# Nanobody mutations against ADP-ribosylation/crystallin J1

The target is ADP-ribosylation/crystallin J1 from Eubacteriales.

Target sequence: MILYRPVGTKELELIKQSEYTKYPARLPEQPIFYPVLNEKYATEIAVWNAKYNDDHKGYVTKFEIDDEYFQHFDIHTVGASYQQEIWVLAQAMEKMHQHMIGKIQVICEIYVNNSVSIF

Starting nanobody, numbered sequentially: EVQLQASGGGLVQAGGSLRLSCAASGRTFFMGYMAWFRQAPGKEREFVTAISVRFGLTSYTDSVKGRFTISRDNAKNTVYLEMNSLKPEDTAVYYCATLMNRDNTRFRDSEAYHYWGQGTQVTVSS

All structures and binding effects here are inferred by computation, not observed.

## Histidine 114 to asparagine

The binder's His114, in CDR3, rests against the target's helical Tyr52. Mutating it to asparagine is predicted to be harmful. Asn114 still reaches Tyr52, but other CDR3 contacts lapse, including Arg108's salt bridge to target Glu29, so the cost may be indirect.

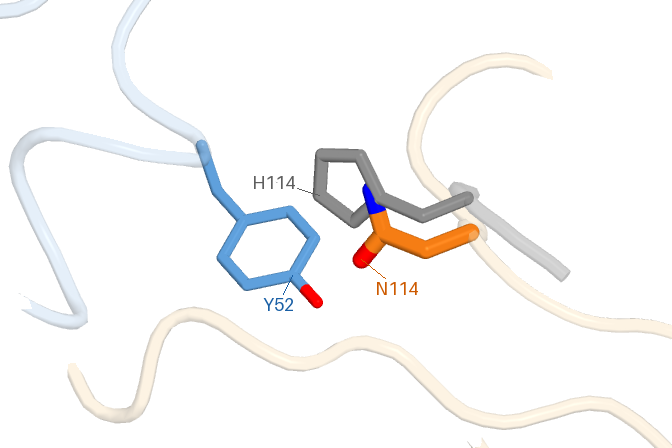
Histidine 114 to asparagine beside Tyr52, with the old side chain gray, the new one orange and target residues blue. Each close-up shows one of several predicted models, with close polar atoms joined by dashes; the text counts only contacts that most of the models share.

## Leucine 57 to tryptophan, threonine 105 to asparagine, histidine 114 to asparagine

Leu57 in CDR2 and Thr105 in CDR3 touch a target loop at Pro31 and Leu27 respectively, while His114 meets Tyr52. This candidate is expected to be a much weaker binder. Trp57 adds target Gln30 and both asparagines keep their partners, but the same CDR3 contacts lapse as before. The size of the drop is unexplained.

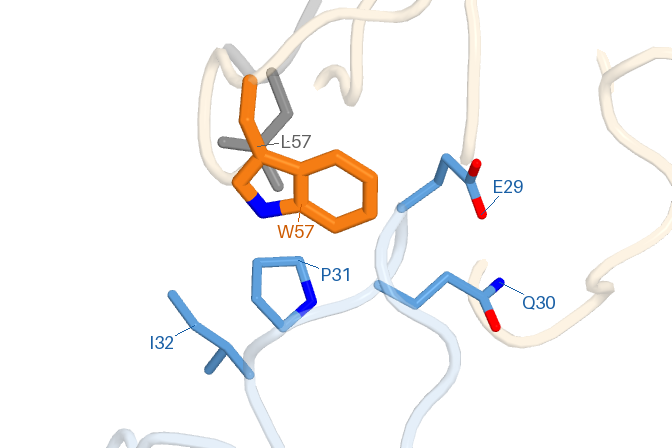
Leucine 57 to tryptophan near target residues Glu29 to Ile32.

## Leucine 57 to tryptophan, asparagine 104 to serine, histidine 114 to asparagine

Alongside the mutations at 57 and 114, this candidate changes CDR3's Asn104, which makes a backbone hydrogen bond with target Gln30. The model rates it less likely to bind. Ser104 keeps that bond and Trp57 spreads over target Gln30, Pro31 and Ile32. Binder Asn101 again leaves Tyr52, as in every Asn114 candidate so far, though no single mutation can be blamed.

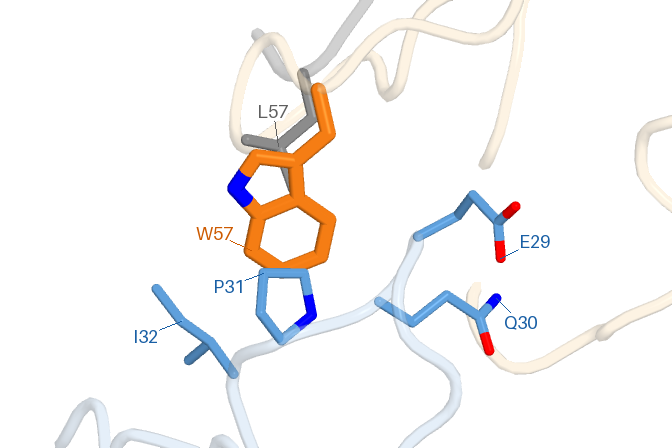
Leucine 57 to tryptophan beside target Gln30, Pro31 and Ile32.

## Methionine 100 to valine, arginine 102 to methionine, aspartate 103 to phenylalanine

In CDR3, Met100 lies on the target's Trp48 and Tyr52, Arg102 meets Tyr34 and Asn49, and Asp103 forms salt bridges with Arg5 and Arg26. Together the mutations are expected to hurt. Val100 preserves its contacts, and Met102 and Phe103 reach target Ile45. A phenyl ring cannot pair with the target's arginines, which is a plausible cost.

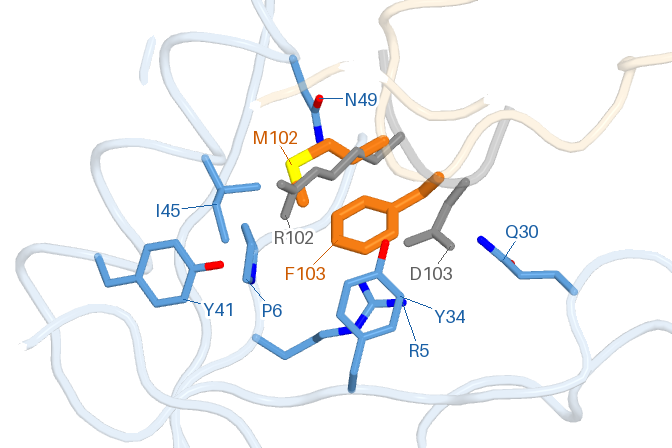
Aspartate 103 to phenylalanine and arginine 102 to methionine near target Arg5, Tyr34 and Ile45.

## Threonine 105 to asparagine

Thr105, which leans on target Leu27, now changes alone. The mutation is predicted to be harmless, with no real gain, and the reference stands. Asn105 touches the same leucine, suggesting that either small polar side chain fits.

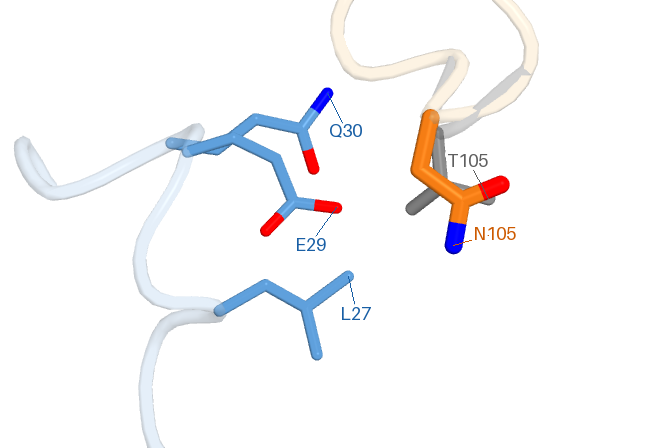
Threonine 105 to asparagine near target Leu27, Glu29 and Gln30.

## Asparagine 101 to aspartate, arginine 108 to aspartate, glutamate 111 to lysine

Within CDR3, Asn101 hydrogen-bonds to target Asn53, Arg108 pairs with target Glu29, and Glu111 has no steady partner. This candidate is far less likely to bind, by the model, which cannot place it reliably. An aspartate at 108 could turn attraction to Glu29 into repulsion, but that remains conjecture.

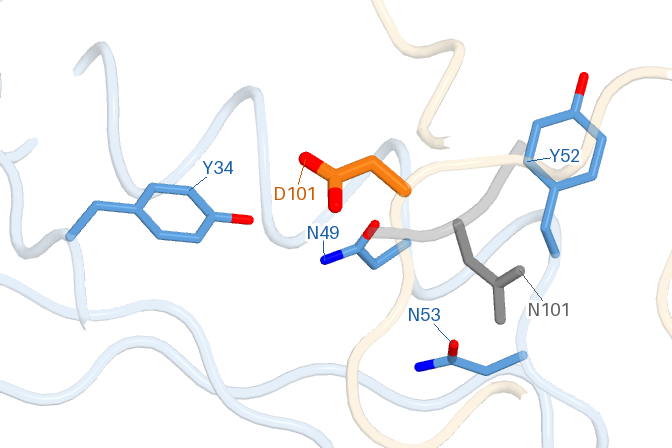
Asparagine 101 to aspartate, overlaid on the reference pose near target Asn49, Tyr52 and Asn53.

## Leucine 57 to tryptophan, asparagine 104 to serine, threonine 105 to asparagine

The original residues all face one target loop, at Pro31, Gln30 and Leu27 respectively. This combination is expected to be a stronger binder and becomes the reference. Trp57 covers target Glu29 through Ile32, Ser104 and Asn105 keep their predecessors' contacts, and binder Phe107 gains Leu27 and Gln30. Broader coverage of the loop probably helps, but the credit belongs to the set.

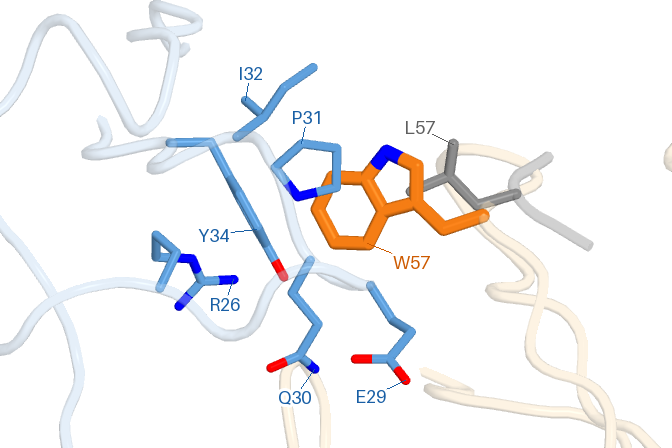
Leucine 57 to tryptophan along target Glu29, Gln30, Pro31 and Ile32.

## Phenylalanine 30 to valine, tyrosine 33 to glutamine, phenylalanine 55 to tryptophan

In CDR1, Phe30 sits on the target's helical Tyr41, Ile45 and Trp48, and Tyr33 hydrogen-bonds to Gln30. CDR2's Phe55 lies against target Ile32, Tyr34 and Trp87. The mutations are predicted to be very harmful. Trp55 trades Ile32 for a hydrogen bond to Glu85, while Val30 and Gln33 lose steady contact. Valine is probably too short to reach the helix.

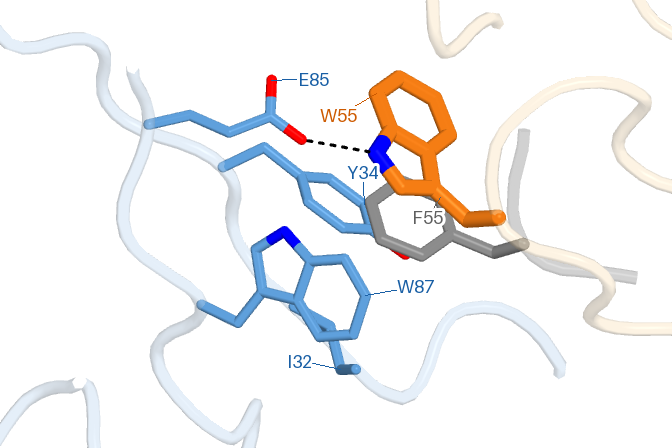
Phenylalanine 55 to tryptophan among target Ile32, Tyr34, Glu85 and Trp87.

## Histidine 114 to asparagine, with Trp57, Ser104 and Asn105

In the current reference, His114 touches target Tyr52 and hydrogen-bonds to its backbone. Here asparagine is expected to help, and it is carried forward. Asn114 keeps only the packing, while binder Asn101 shifts from Tyr52 to Asn49. These contacts do not explain the reversal, but context clearly matters: the earlier candidates that differ only in lacking Ser104 or Asn105 both fall below the start.

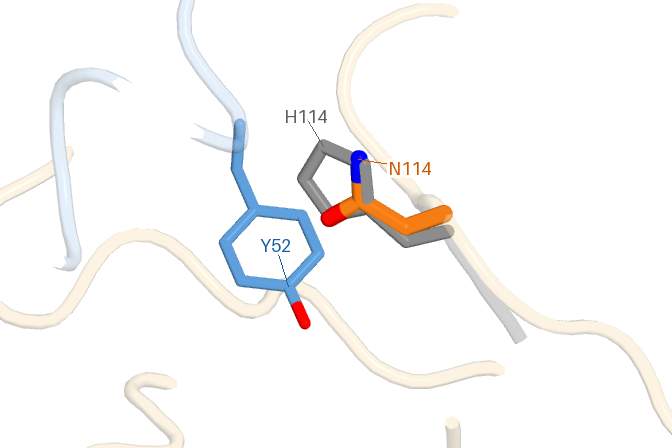
Histidine 114 to asparagine next to target Tyr52.

## Phenylalanine 55 to alanine, asparagine 105 to leucine, phenylalanine 107 to leucine

Phe55 contacts the target's Ile32, Tyr34 and Trp87, Asn105 meets Leu27, and CDR3's Phe107 spans Leu27, Glu29 and Gln30. A much weaker binder is expected. Ala55 retains only Trp87, Leu107 only Gln30, and Leu105 just grazes the loop. Binder Arg54 also loses its salt bridge to Glu85. Removing both rings likely leaves too little nonpolar contact.

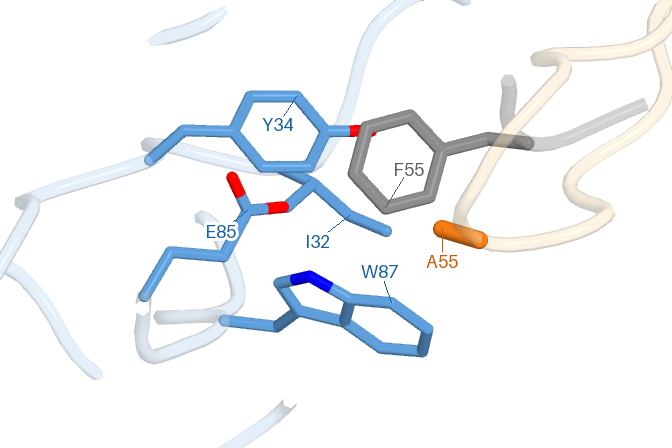
Phenylalanine 55 to alanine near target Ile32, Tyr34 and Trp87.

## Tryptophan 57 to leucine, arginine 102 to methionine, asparagine 114 to aspartate

Trp57 covers target Gln30 to Ile32, and Asn114 touches Tyr52. Arg102 now packs against target Tyr34 and Ile45 and pairs with Glu85. The model finds this candidate less likely to bind. Leu57 shrinks back to Pro31, Met102 keeps the packing without the salt bridge, and Asp114 stays on Tyr52. Reduced loop coverage is one possible cause.

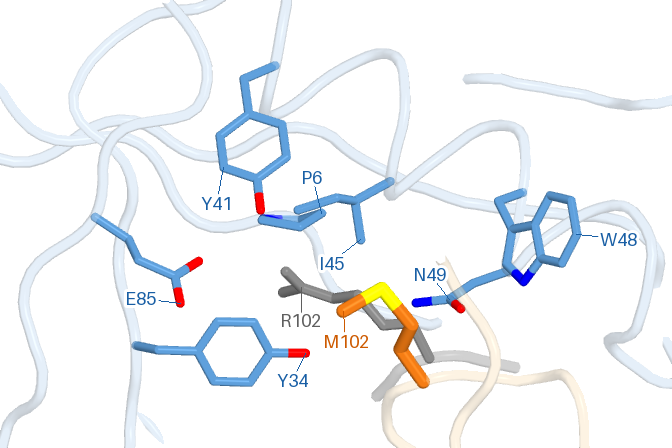
Arginine 102 to methionine near target Tyr34, Ile45 and Glu85.

## Arginine 102 to glutamate

Arg102, which also makes a backbone hydrogen bond with target Asn49, changes alone. Glutamate is expected to hurt badly. It contacts target Tyr34 but loses Ile45, Asn49 and Glu85. A negative charge near Glu85 is probably unwelcome.

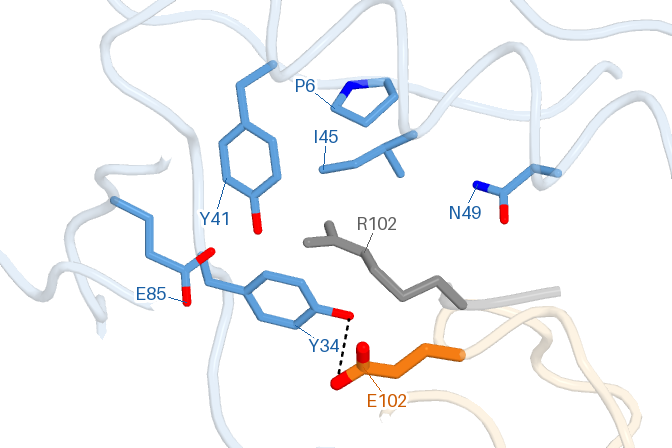
Arginine 102 to glutamate near target Tyr34, Asn49 and Glu85.

## Arginine 102 to serine

The same arginine, between target Tyr34, Ile45 and Glu85, becomes serine. This mutation is predicted to be helpful and joins the reference. Ser102 makes backbone hydrogen bonds with target Tyr34 and Asn49, and its hydroxyl also bonds to Asn49. The salt bridge is therefore dispensable; a compact, neutral hydrogen-bonding residue seems to suit the site better than either charge.

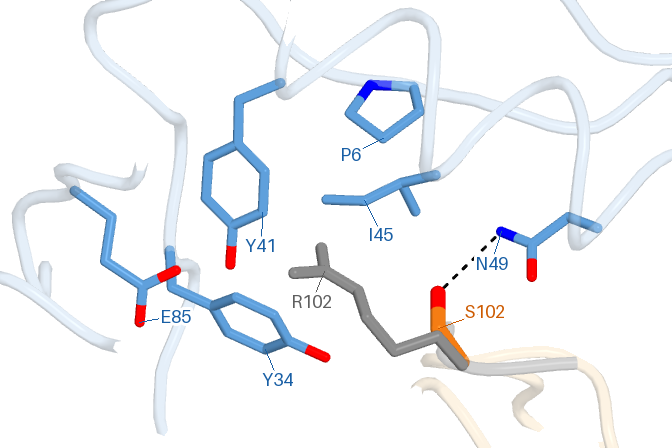
Arginine 102 to serine near target Tyr34, Ile45 and Asn49.

## Tyrosine 33 to histidine

Tyr33 hydrogen-bonds to target Gln30. Histidine is expected to make little difference and is not retained. The shorter ring only brushes Gln30, while binder Trp57 picks up Glu29. The hydrogen bond appears either minor or easily offset.

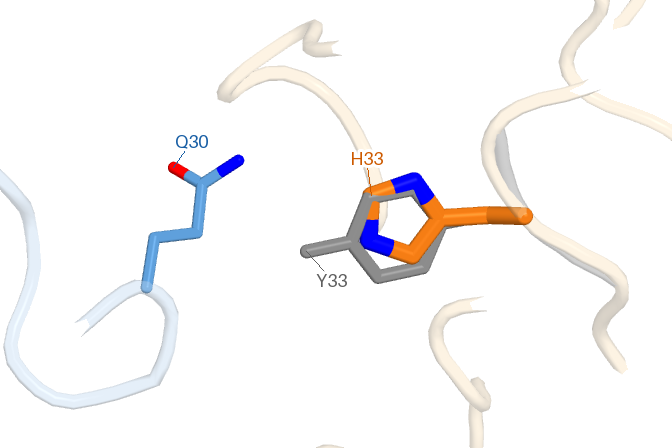
Tyrosine 33 to histidine beside target Gln30.

## Serine 59 to arginine, asparagine 101 to serine, aspartate 103 to glutamate

CDR2's Ser59 skims target Glu29, Asn101 engages Asn49 and Asn53, and Asp103 pairs with Arg5 and Arg26. By the model, binding becomes far less likely. Arg59 remains peripheral and Ser101 loses the Asn53 bond. Glu103 keeps the salt bridges, but its longer side chain approaches target Glu11. Both the missing bond and charge repulsion may contribute.

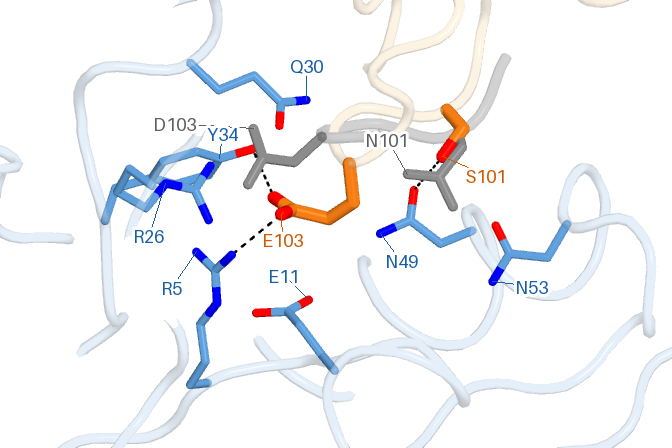
Aspartate 103 to glutamate and asparagine 101 to serine near target Arg5, Glu11, Arg26 and Asn53.

## Phenylalanine 30 to leucine, arginine 54 to histidine, phenylalanine 107 to isoleucine

Phe30 lies along the target helix from Tyr41 to Trp48, CDR2's Arg54 pairs with Glu85, and Phe107 covers the Leu27 loop. The combination is predicted to be severely harmful. The pose shifts, and none of the new residues holds a steady contact. Several anchors have probably gone at once.

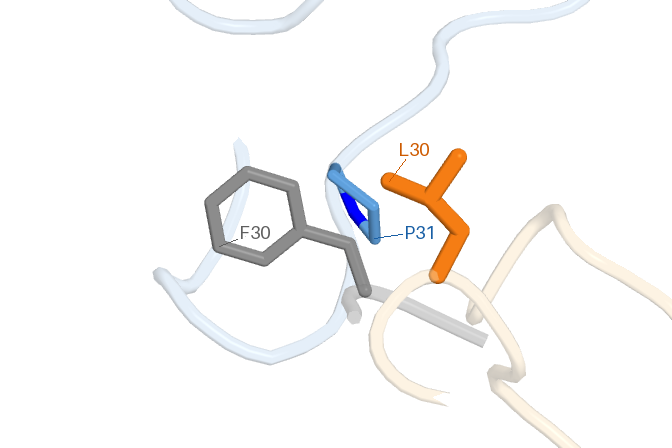
Phenylalanine 30 to leucine near target Pro31, with the old binder overlaid on the new pose.

## Arginine 54 to leucine, serine 59 to asparagine, phenylalanine 107 to serine

Arg54 bridges to target Glu85, Ser59 is at the margin by Glu29, and Phe107 rests on Leu27, Glu29 and Gln30. This candidate is expected to be a far weaker binder. No dependable pose emerges, so the loss of a charge pair and an aromatic ring is only a suspected cause.

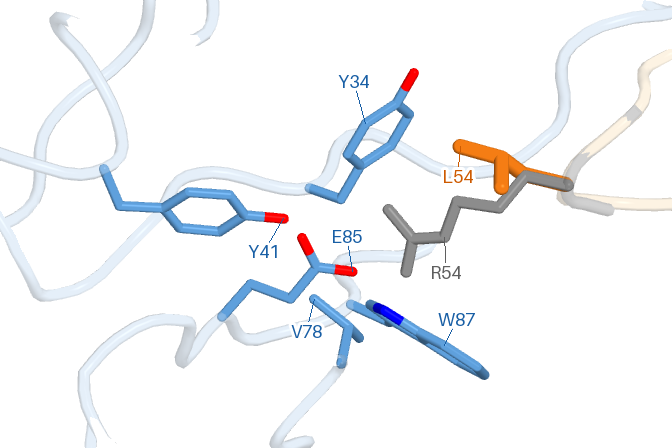
Arginine 54 to leucine, overlaid on the reference pose near target Tyr41, Glu85 and Trp87.

## Phenylalanine 30 to leucine, threonine 58 to aspartate, phenylalanine 107 to leucine

Phe30 and Phe107 cover the target's helix and loop, while CDR2's Thr58 hardly reaches Glu29. These mutations are expected to hurt greatly. Leu30 keeps target Ile45 and Trp48 but loses Tyr41 and Glu44, Leu107 holds only Glu29, and Asp58 has no steady partner. Leucine seems too small to replace these broad rings, though the added charge could also matter.

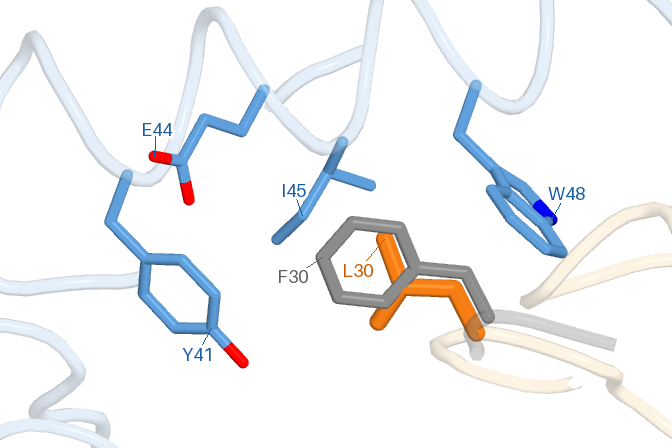
Phenylalanine 30 to leucine against target Tyr41, Glu44, Ile45 and Trp48.

## What the predictions favor

The best design carries Trp57, Ser102, Ser104, Asn105 and Asn114. It is expected to be a much stronger binder than the start, and its interface is modelled with confidence.

Final sequence: EVQLQASGGGLVQAGGSLRLSCAASGRTFFMGYMAWFRQAPGKEREFVTAISVRFGWTSYTDSVKGRFTISRDNAKNTVYLEMNSLKPEDTAVYYCATLMNSDSNRFRDSEAYNYWGQGTQVTVSS

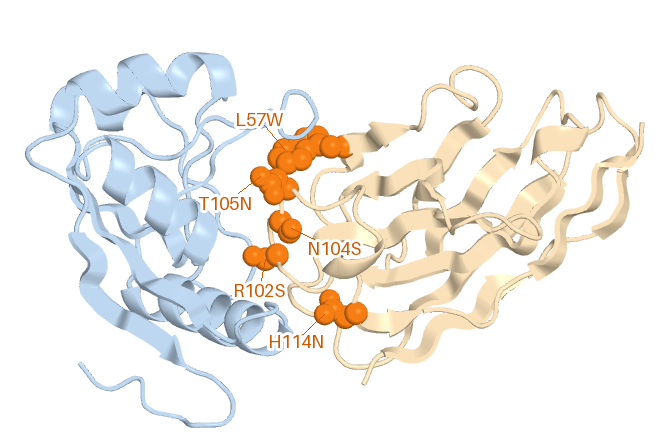
The final complex, with the target pale blue, the binder pale orange and mutated side chains as orange spheres.

The predictions favor aromatic binder residues on the target's exposed surfaces: Phe30 on the Tyr41 to Trp48 helix, Phe55 against Tyr34 and Trp87, and Trp57 and Phe107 along the Leu27 to Ile32 loop. Every candidate that shrinks one of these rings fares worse, although always with other mutations present.

They also favor matched charges: binder Asp103 with Arg5 and Arg26, Arg54 with Glu85, and Arg108 with Glu29. In the final model, binder Arg106 also pairs with target Asp54.

Elsewhere in CDR3, Met100 packs against target Trp48 and Tyr52, and small, neutral polar residues are preferred: Asn101 and Ser102 by Asn49, Ser104 and Asn105 by the loop, and Asn114 by Tyr52. Asn114 is predicted to help only once Trp57, Ser104 and Asn105 are all in place.

The clearest thing to avoid is glutamate at binder position 102. Lengthening Asp103 toward target Glu11, removing its charge, or replacing Arg54 or Arg108 also looks risky, on evidence from combined mutations.